Engineer: The target is riboflavin biosynthesis pyrimidine reductase from Streptomyces.

Target sequence: MRYARLAKGAVTVTAATAVCHTLMTAGYAWAGAKAATGEATIFAGAFEWLVTTAGSWALMPLLLGAGMRAMRERGNTTLMVGGGLLWALLSLSLVDEIDRPDGSMPLPFLVFYVLAGTGLAGAGDRTARSG

Starting minibinder: SEELEEAIKAFIEKFIGLVNVLIEEIKVFEELQEAEAKADSEEEKKKVEELKEKMRELNAEGRRKLKAFFKQLHKVMILAIKAAA

Folding the sequences together gives this model.
Amino acid sequence: MRYARLAKGAVTVTAATAVCHTLMTAGYAWAGAKAATGEATIFAGAFEWLVTTAGSWALMPLLLGAGMRAMRERGNTTLMVGGGLLWALLSLSLVDEIDRPDGSMPLPFLVFYVLAGTGLAGAGDRTARSG
Amino acid sequence: SEELEEAIKAFIEKFIGLVNVLIEEIKVFEELQEAEAKADSEEEKKKVEELKEKMRELNAEGRRKLKAFFKQLHKVMILAIKAAA
Repeated sequence: MRYARLAKGAVTVTAATAVCHTLMTAGYAWAGAKAATGEATIFAGAFEWLVTTAGSWALMPLLLGAGMRAMRERGNTTLMVGGGLLWALLSLSLVDEIDRPDGSMPLPFLVFYVLAGTGLAGAGDRTARSG
Repeated sequence: SEELEEAIKAFIEKFIGLVNVLIEEIKVFEELQEAEAKADSEEEKKKVEELKEKMRELNAEGRRKLKAFFKQLHKVMILAIKAAA
């Protein structure tokens, strides 16, 4: 196990979490605003909600992969797939906490995600070396 | 697993419910456009307002059904992971 890879993983996952969490809070606020004002628009509020949710899910694996690649690490499939899936599960588990006025994911769950993602970065390294 | 199969069935049912809301909303939207184009009398203007209210209701229902659909997807994902473990 390389301590440098774990440090790079921690930085990457932290940054990706901040981006995706901000996307969700801002996007759900956007959806709420459109629902209040979009009487003559098909799916007002619902479309914005969908774009926010799906966008954050699609963006997380991309940010994880890009962040590690920018730090010159390879073998990131486990991190990208596992991190993306875990983010989708976690964000939906807590969607009602995020999707409300001044809502956010509670800090302990954000910390848990960063720790789990950092571990996935290290596990990917072990899998690539042993395979 | 029977639990996973039931969750997938519910997922499909929620998807169909969401599509039905969208279809109804498209229909109401077309009616609203036609009513607005020829709203001259008070009765016709009242019809336009009724259709706008229906659009508000369908948008709210669409949002609720969309969230419920994603929550059902979450349940399917959890059960699929358990079945694979």

Analyst: Every structure and binding effect here is a computer prediction, not a measurement.

Engineer: The first step is F29V+R63W, in binder helices 1 and 2 respectively. What happens?

Analyst: Predicted affinity is about unchanged, so the start remains the incumbent, our running best. Val29 keeps target Ile42 but loses Ala40. Trp63 retains the arginine's contacts, adds target Phe43 and Trp49, and hydrogen-bonds to the Ala44 backbone. Binder Asn59 loses its own bond there and some packing, so gains and losses may cancel.

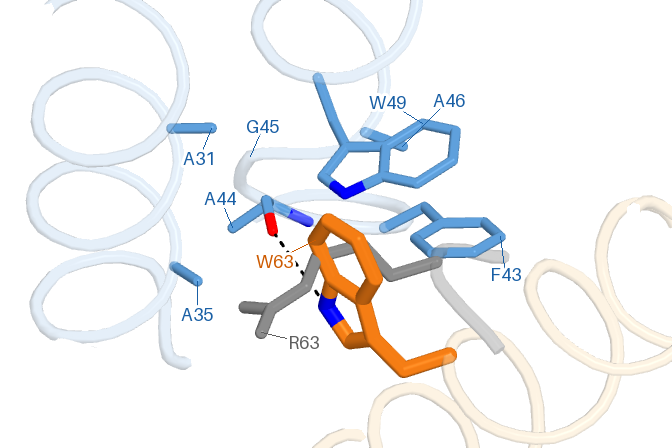
R63W near target Phe43, Ala44 and Trp49, with the old side chain gray, the new one orange and target residues blue. Here and below, any dashes link polar atoms that lie close in one sampled model; the text follows the consensus of the predictions, so the two can differ.

Engineer: What about E25Q+R56Q+L66H, spanning both helices?

Analyst: Predicted affinity falls sharply, and the binder cannot be placed reliably. Originally, Glu25 bonds to the target's Phe43 backbone, Arg56 pairs with target Glu39, and Leu66 rests against target Ala46, Trp49 and Leu50. Polar histidine may suit that greasy patch poorly, but its effect isn't isolated.

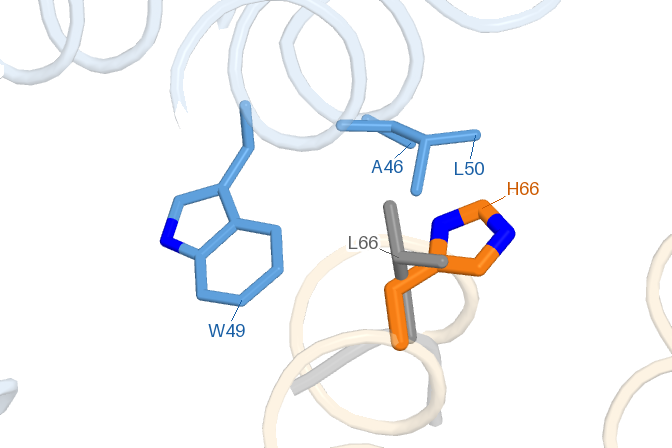
L66H beside target Ala46, Trp49 and Leu50.

Engineer: And V21L+R56N+L58K, also across both helices?

Analyst: Predicted affinity rises, making this the incumbent. The longer Leu21 reaches target Phe43, although binder Leu18 loses that contact. Asn56 trades the salt bridge to target Glu39 for contact with Gly38, while position 58 has no lasting partner before or after. Binder Met55 gains target Ala40 and Thr41, and binder Arg63 bonds to the target's Ala44 backbone. A closer fit to this loop may explain the gain, though no single change can be credited.

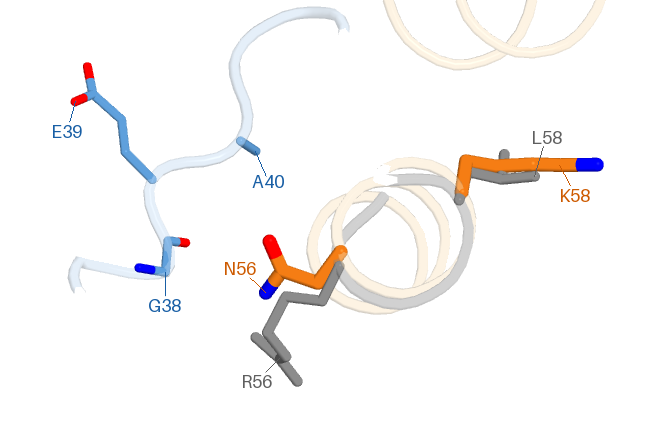
R56N+L58K with target Gly38, Glu39 and Ala40.

Engineer: How does K52L+L66F in helix 2 fare?

Analyst: It is computed to be strongly unfavorable. Leu52 meets target Ala40 as lysine did. Phe66 keeps the leucine's partners and adds target Phe43, but binder Arg63 exchanges target Ala35 and the Ala44 backbone bond for a salt bridge to Asp99. The larger ring may disturb the neighboring fit.

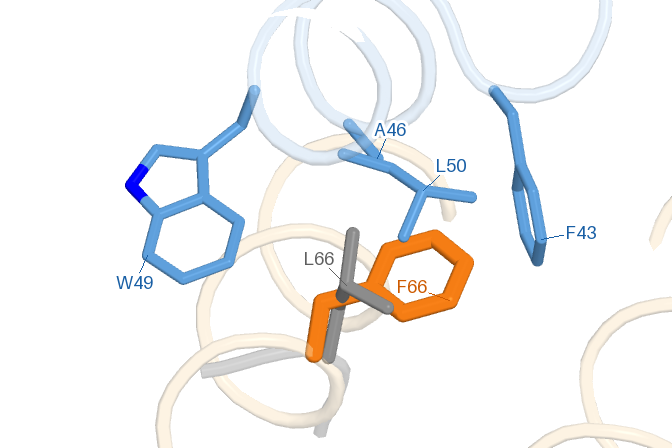
L66F among target Phe43, Ala46, Trp49 and Leu50.

Engineer: Farther along that helix, what does F70L+H74Y do?

Analyst: Predicted affinity is much lower. Phe70 spans target Trp49, Leu50, Thr53, Trp57 and Leu92, whereas leucine reaches only Trp49. Tyr74 preserves the histidine's packing but not its hydrogen bond to target Ser93. Losing either the broad aromatic surface or that bond could matter.

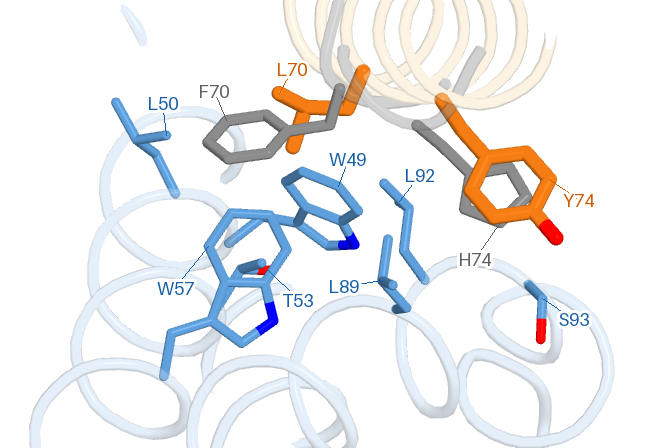
F70L+H74Y with target Trp49, Trp57, Leu92 and Ser93.

Engineer: Next is I26F+K52W+N56T, with a new aromatic on each helix.

Analyst: Predicted affinity falls steeply. Phe26 firms up a marginal contact with target Ile42, and Trp52 extends from target Ala40 to Gly38 and Glu39. However, Thr56 loses target Gly38, and binder Met55 and Arg63 also shed contacts. The added bulk may unseat the target loop.

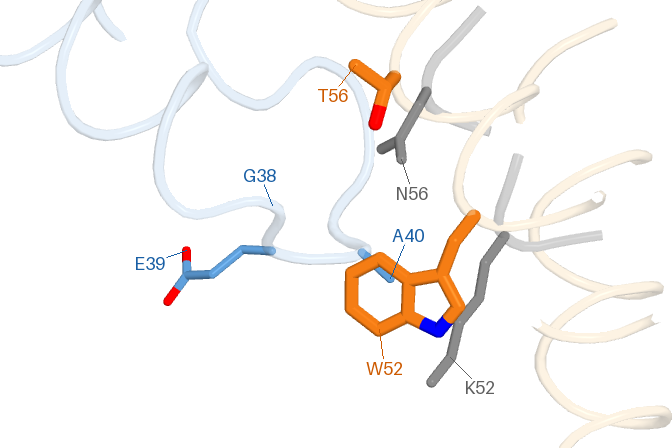
K52W+N56T beside target Gly38, Glu39 and Ala40.

Engineer: What comes of H74M+I78V, late in helix 2?

Analyst: The pair is computed to be highly unfavorable, with no dependable binding arrangement. In the incumbent, His74 lies against target Leu89, Leu92 and Ser93 and bonds to the serine, while Ile78 only grazes target Leu89. Methionine is a poor hydrogen-bonding substitute, making it the likelier cause.

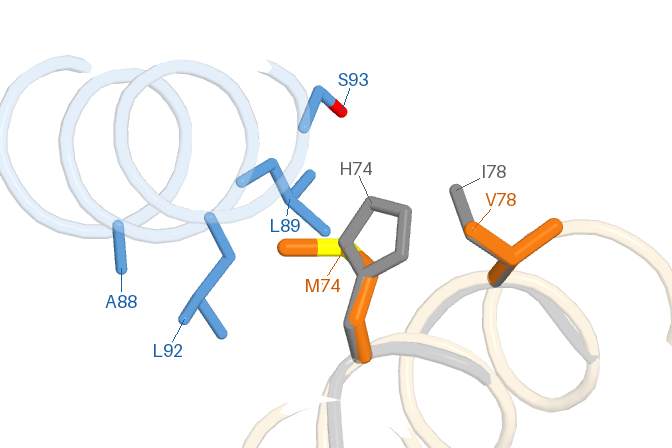
H74M+I78V overlaid on the incumbent's pose, near target Leu89, Leu92 and Ser93.

Engineer: And K52G+G62L, in the same helix?

Analyst: Predicted affinity holds about level, and the incumbent stays. Gly52 nearly loses target Ala40, while Leu62 settles against target Phe43 and Ala46, which glycine only skimmed. Binder Leu22 and Glu25 gain packing against that phenylalanine as binder Leu21 loses it, suggesting that contact is mostly redistributed.

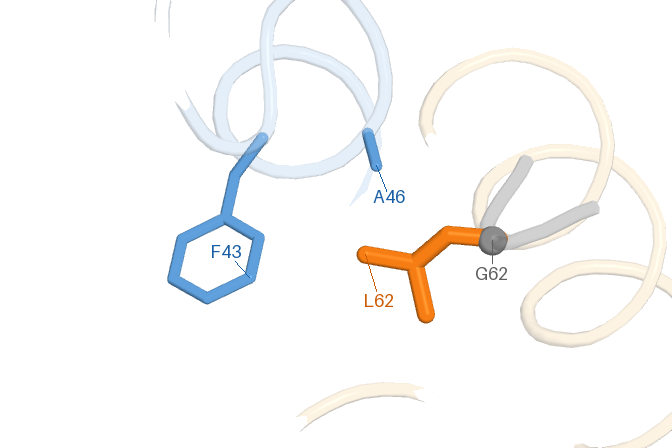
G62L next to target Phe43 and Ala46.

Engineer: What if helix 2 swaps two residues, L66F+F70L?

Analyst: Predicted affinity is far lower, and the binder's placement becomes uncertain. Leu66 and Phe70 normally share target Trp49 and Leu50, with the ring extending to Trp57 and Leu92. Composition is preserved, so where the bulk sits appears to matter.

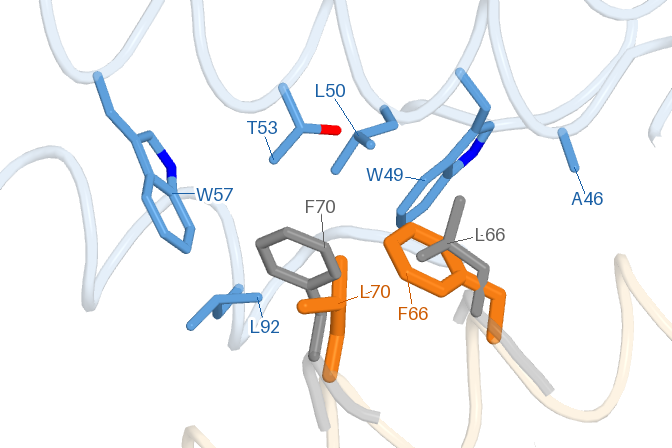
L66F+F70L with target Trp49, Leu50, Trp57 and Leu92.

Engineer: How about L32A+K52Y+M77I, across both helices?

Analyst: There is a large fall in predicted affinity. Ala32 gives up a faint contact with target Ala40, which Tyr52 still meets. Ile77 keeps target Leu89 and adds Leu85. Meanwhile, binder Met55 loses target Ala40 and Thr41, and binder His74 loses packing against target Ser93. These indirect losses may contribute, but their source is unclear.

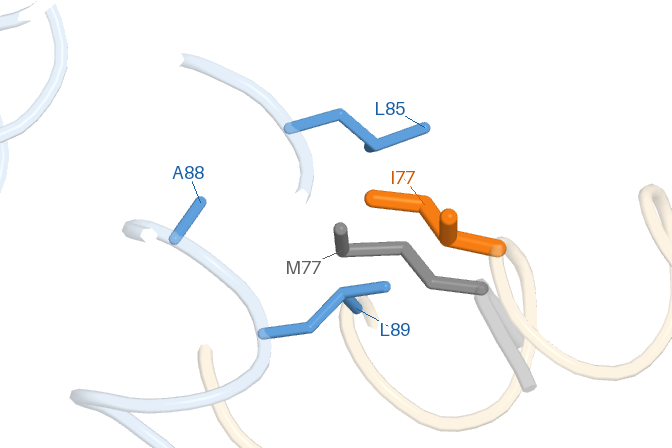
M77I near target Leu85, Ala88 and Leu89.

Engineer: R63V+H74I puts branched hydrophobic residues on helix 2. What follows?

Analyst: This step is computed to be very unfavorable. Val63 touches target Ala46 and Trp49 but lacks the arginine's reach to Ala35 and Gly45 and its Ala44 backbone bond. Ile74 gains target Trp57 and Ala88 while losing Ser93. Binder Lys71 also loses its salt bridge to target Asp96. Extra nonpolar contact apparently cannot replace these polar links.

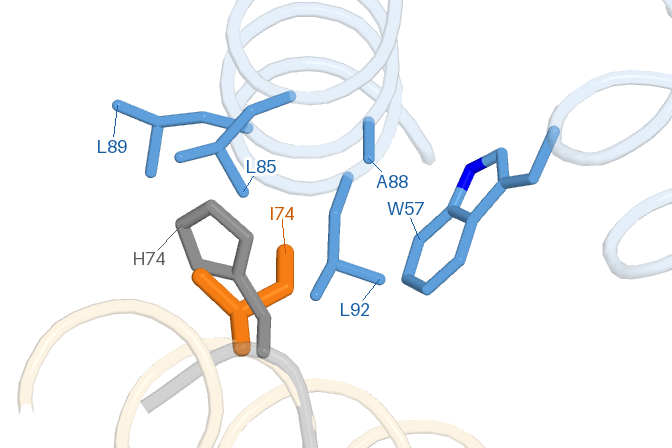
H74I with the old binder overlaid on the new pose, near target Trp57, Ala88, Leu89 and Leu92.

Engineer: What about E25V+N59D+K71I, altering charges on both helices?

Analyst: Predicted affinity falls a long way, and no trustworthy complex emerges. The incumbent's Asn59 bonds to the backbone of target Thr41, Phe43 and Ala44, and aspartate lacks its amide donor. Val25 cannot make the glutamate's bond to target Phe43, nor can Ile71 pair with target Asp96. Any of these could be responsible.

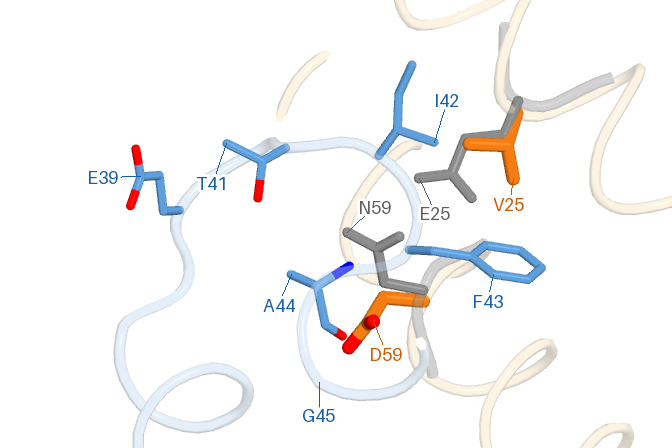
E25V+N59D superimposed on the incumbent's pose, with target Thr41, Ile42, Phe43 and Ala44.

Engineer: And N59A+K67L+L73M, all in helix 2?

Analyst: Predicted affinity is much lower, again without a reliable placement. Alanine removes the loop-binding amide of Asn59. Leu67 cannot reproduce the lysine's salt bridges to target Asp96 and Asp99, and Met73 replaces a leucine lying against target Trp57. The polar losses are plausible causes, though they aren't tested separately.

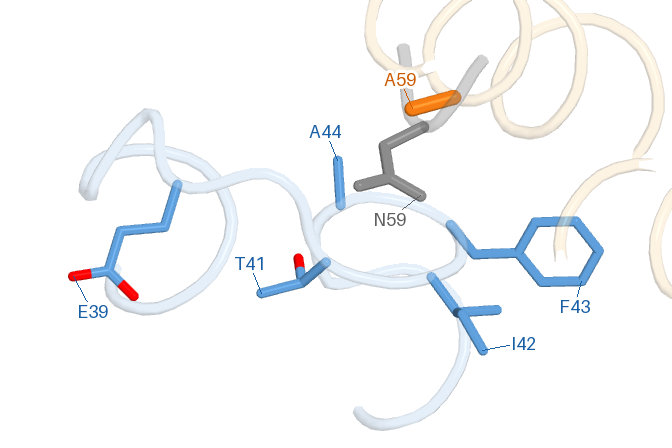
N59A beside target Thr41, Phe43 and Ala44.

Engineer: What does E2K+A10V, early in helix 1, give?

Analyst: Predicted affinity is higher, and this becomes the incumbent. Neither position has a persistent target contact before or after. One change reverses a charge and the other adds nonpolar bulk, but the contacts don't explain the gain.

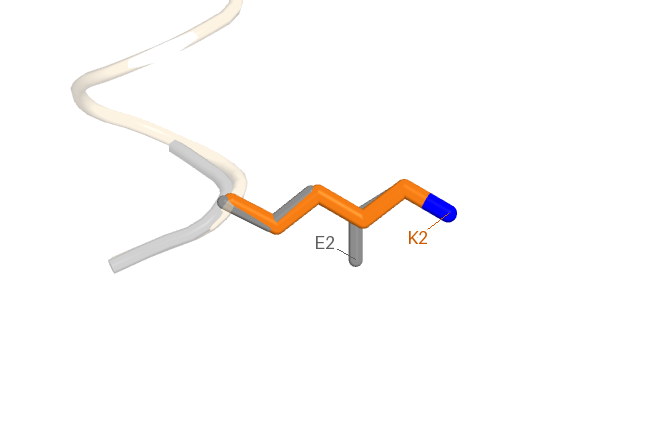
E2K, with no target residue near enough to be drawn.

Engineer: How does E53A+G62A in helix 2 compare?

Analyst: Predicted affinity is essentially unchanged, so neither is kept. Position 53 stays out of the interface. The new methyl group of Ala62 meets target Phe43, as does the side chain of binder Glu25, with no evident net benefit.

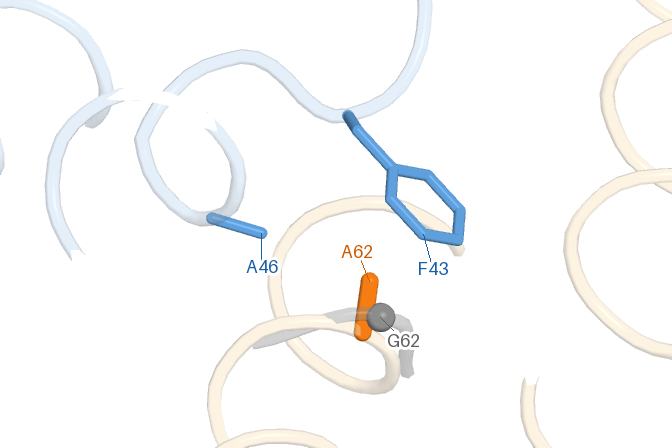
G62A with target Phe43 and Ala46.

Engineer: And F15G+G62A, pairing that alanine with a helix 1 change?

Analyst: Again predicted affinity is about the same, and the incumbent stands. Neither residue at 15 engages the target, and Ala62 again meets target Phe43. Binder Asn56 gains a backbone bond to target Gly38 while binder Arg63 loses its bond to target Ala44. Position 62 seems tolerant, since alanine and leucine both appear in neutral steps.

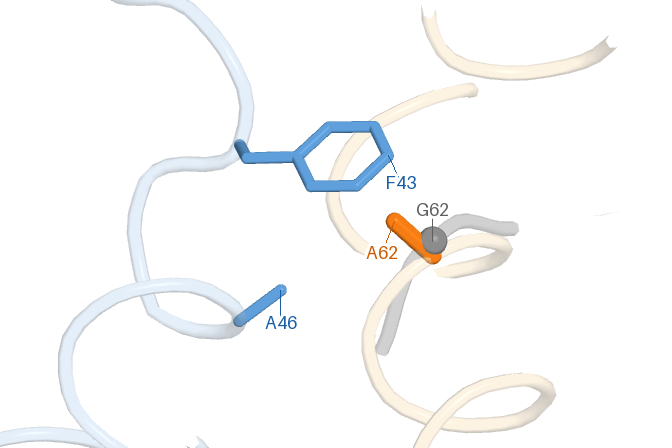
G62A facing target Phe43 and Ala46.

Engineer: What happens with E44D+L66T in helix 2?

Analyst: It is computed to be strongly unfavorable. Binder position 44 has no steady partner either way. Thr66 keeps target Trp49 and Leu50 but loses Ala46. The links from binder Lys67 to target Asp96 and binder His74 to target Ser93 also disappear. Histidine, phenylalanine and threonine at 66 all accompany large falls, suggesting that leucine's shape and hydrophobicity both matter, although each comes with other changes.

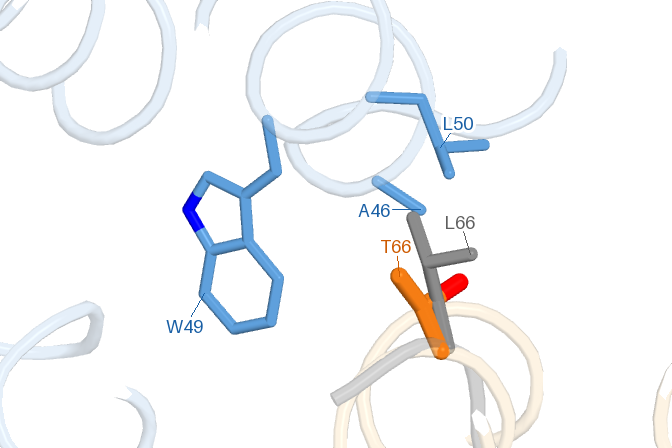
L66T against target Ala46, Trp49 and Leu50.

Engineer: And I16T+E25Q+V48I, over both helices?

Analyst: Predicted affinity falls sharply. Positions 16 and 48 remain outside the interface, and Gln25 preserves the glutamate's contact with target Ile42 and bond to the Phe43 backbone. Binder Leu21 loses target Phe43, and binder Arg63 its bond to target Ala44, but these differences hardly explain so large a fall.

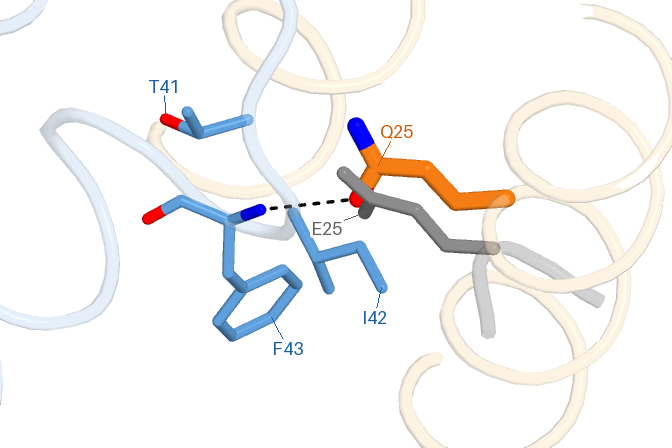
E25Q near target Thr41, Ile42 and Phe43.

Engineer: Which design is best overall?

Analyst: The one carrying E2K+A10V+V21L+R56N+L58K. Its predicted affinity is much higher than the start's, and its interface is modelled with confidence.

Final sequence: SKELEEAIKVFIEKFIGLVNLLIEEIKVFEELQEAEAKADSEEEKKKVEELKEKMNEKNAEGRRKLKAFFKQLHKVMILAIKAAA

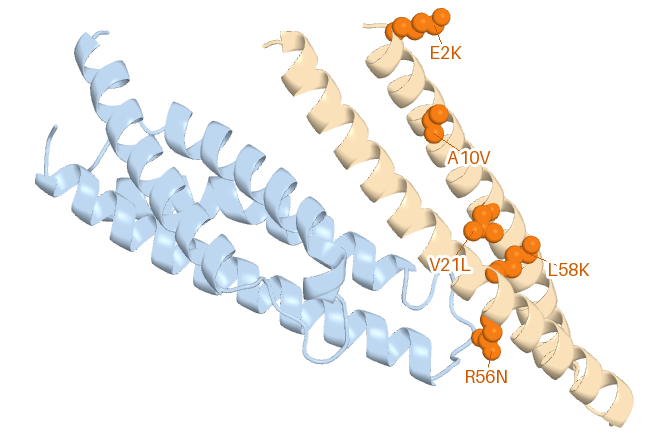
The final complex, with the target pale blue, the binder pale orange and side chains that differ from the start as orange spheres.

Engineer: So what does this target want from a binder?

Analyst: The predictions favor a closely fitted hydrophobic center on helix 2, flanked by polar links. That means leucine at 66 against target Ala46, Trp49 and Leu50, and phenylalanine at 70 reaching across to target Trp57 and Leu92. Binder Leu73, Met77 and Ile81 extend the nonpolar face.

At the target loop, they favor side chains that hydrogen-bond to exposed backbone: binder Glu25, Asn59 and Arg63. Nonpolar binder Leu18, Leu21, Phe29 and Met55 cover the loop's Ile42 and Phe43. On the other flank, they favor histidine at 74 for target Ser93, and lysines at 67 and 71 for the acidic patch of target Asp96 and Asp99.

They argue against trading those polar links for hydrophobic contact, resizing 66 or 70, or putting large hydrophobic residues at 52, while 62 has room to vary. Because the changes come in groups, each preference is an inference, and added contact alone is a poor guide to predicted affinity.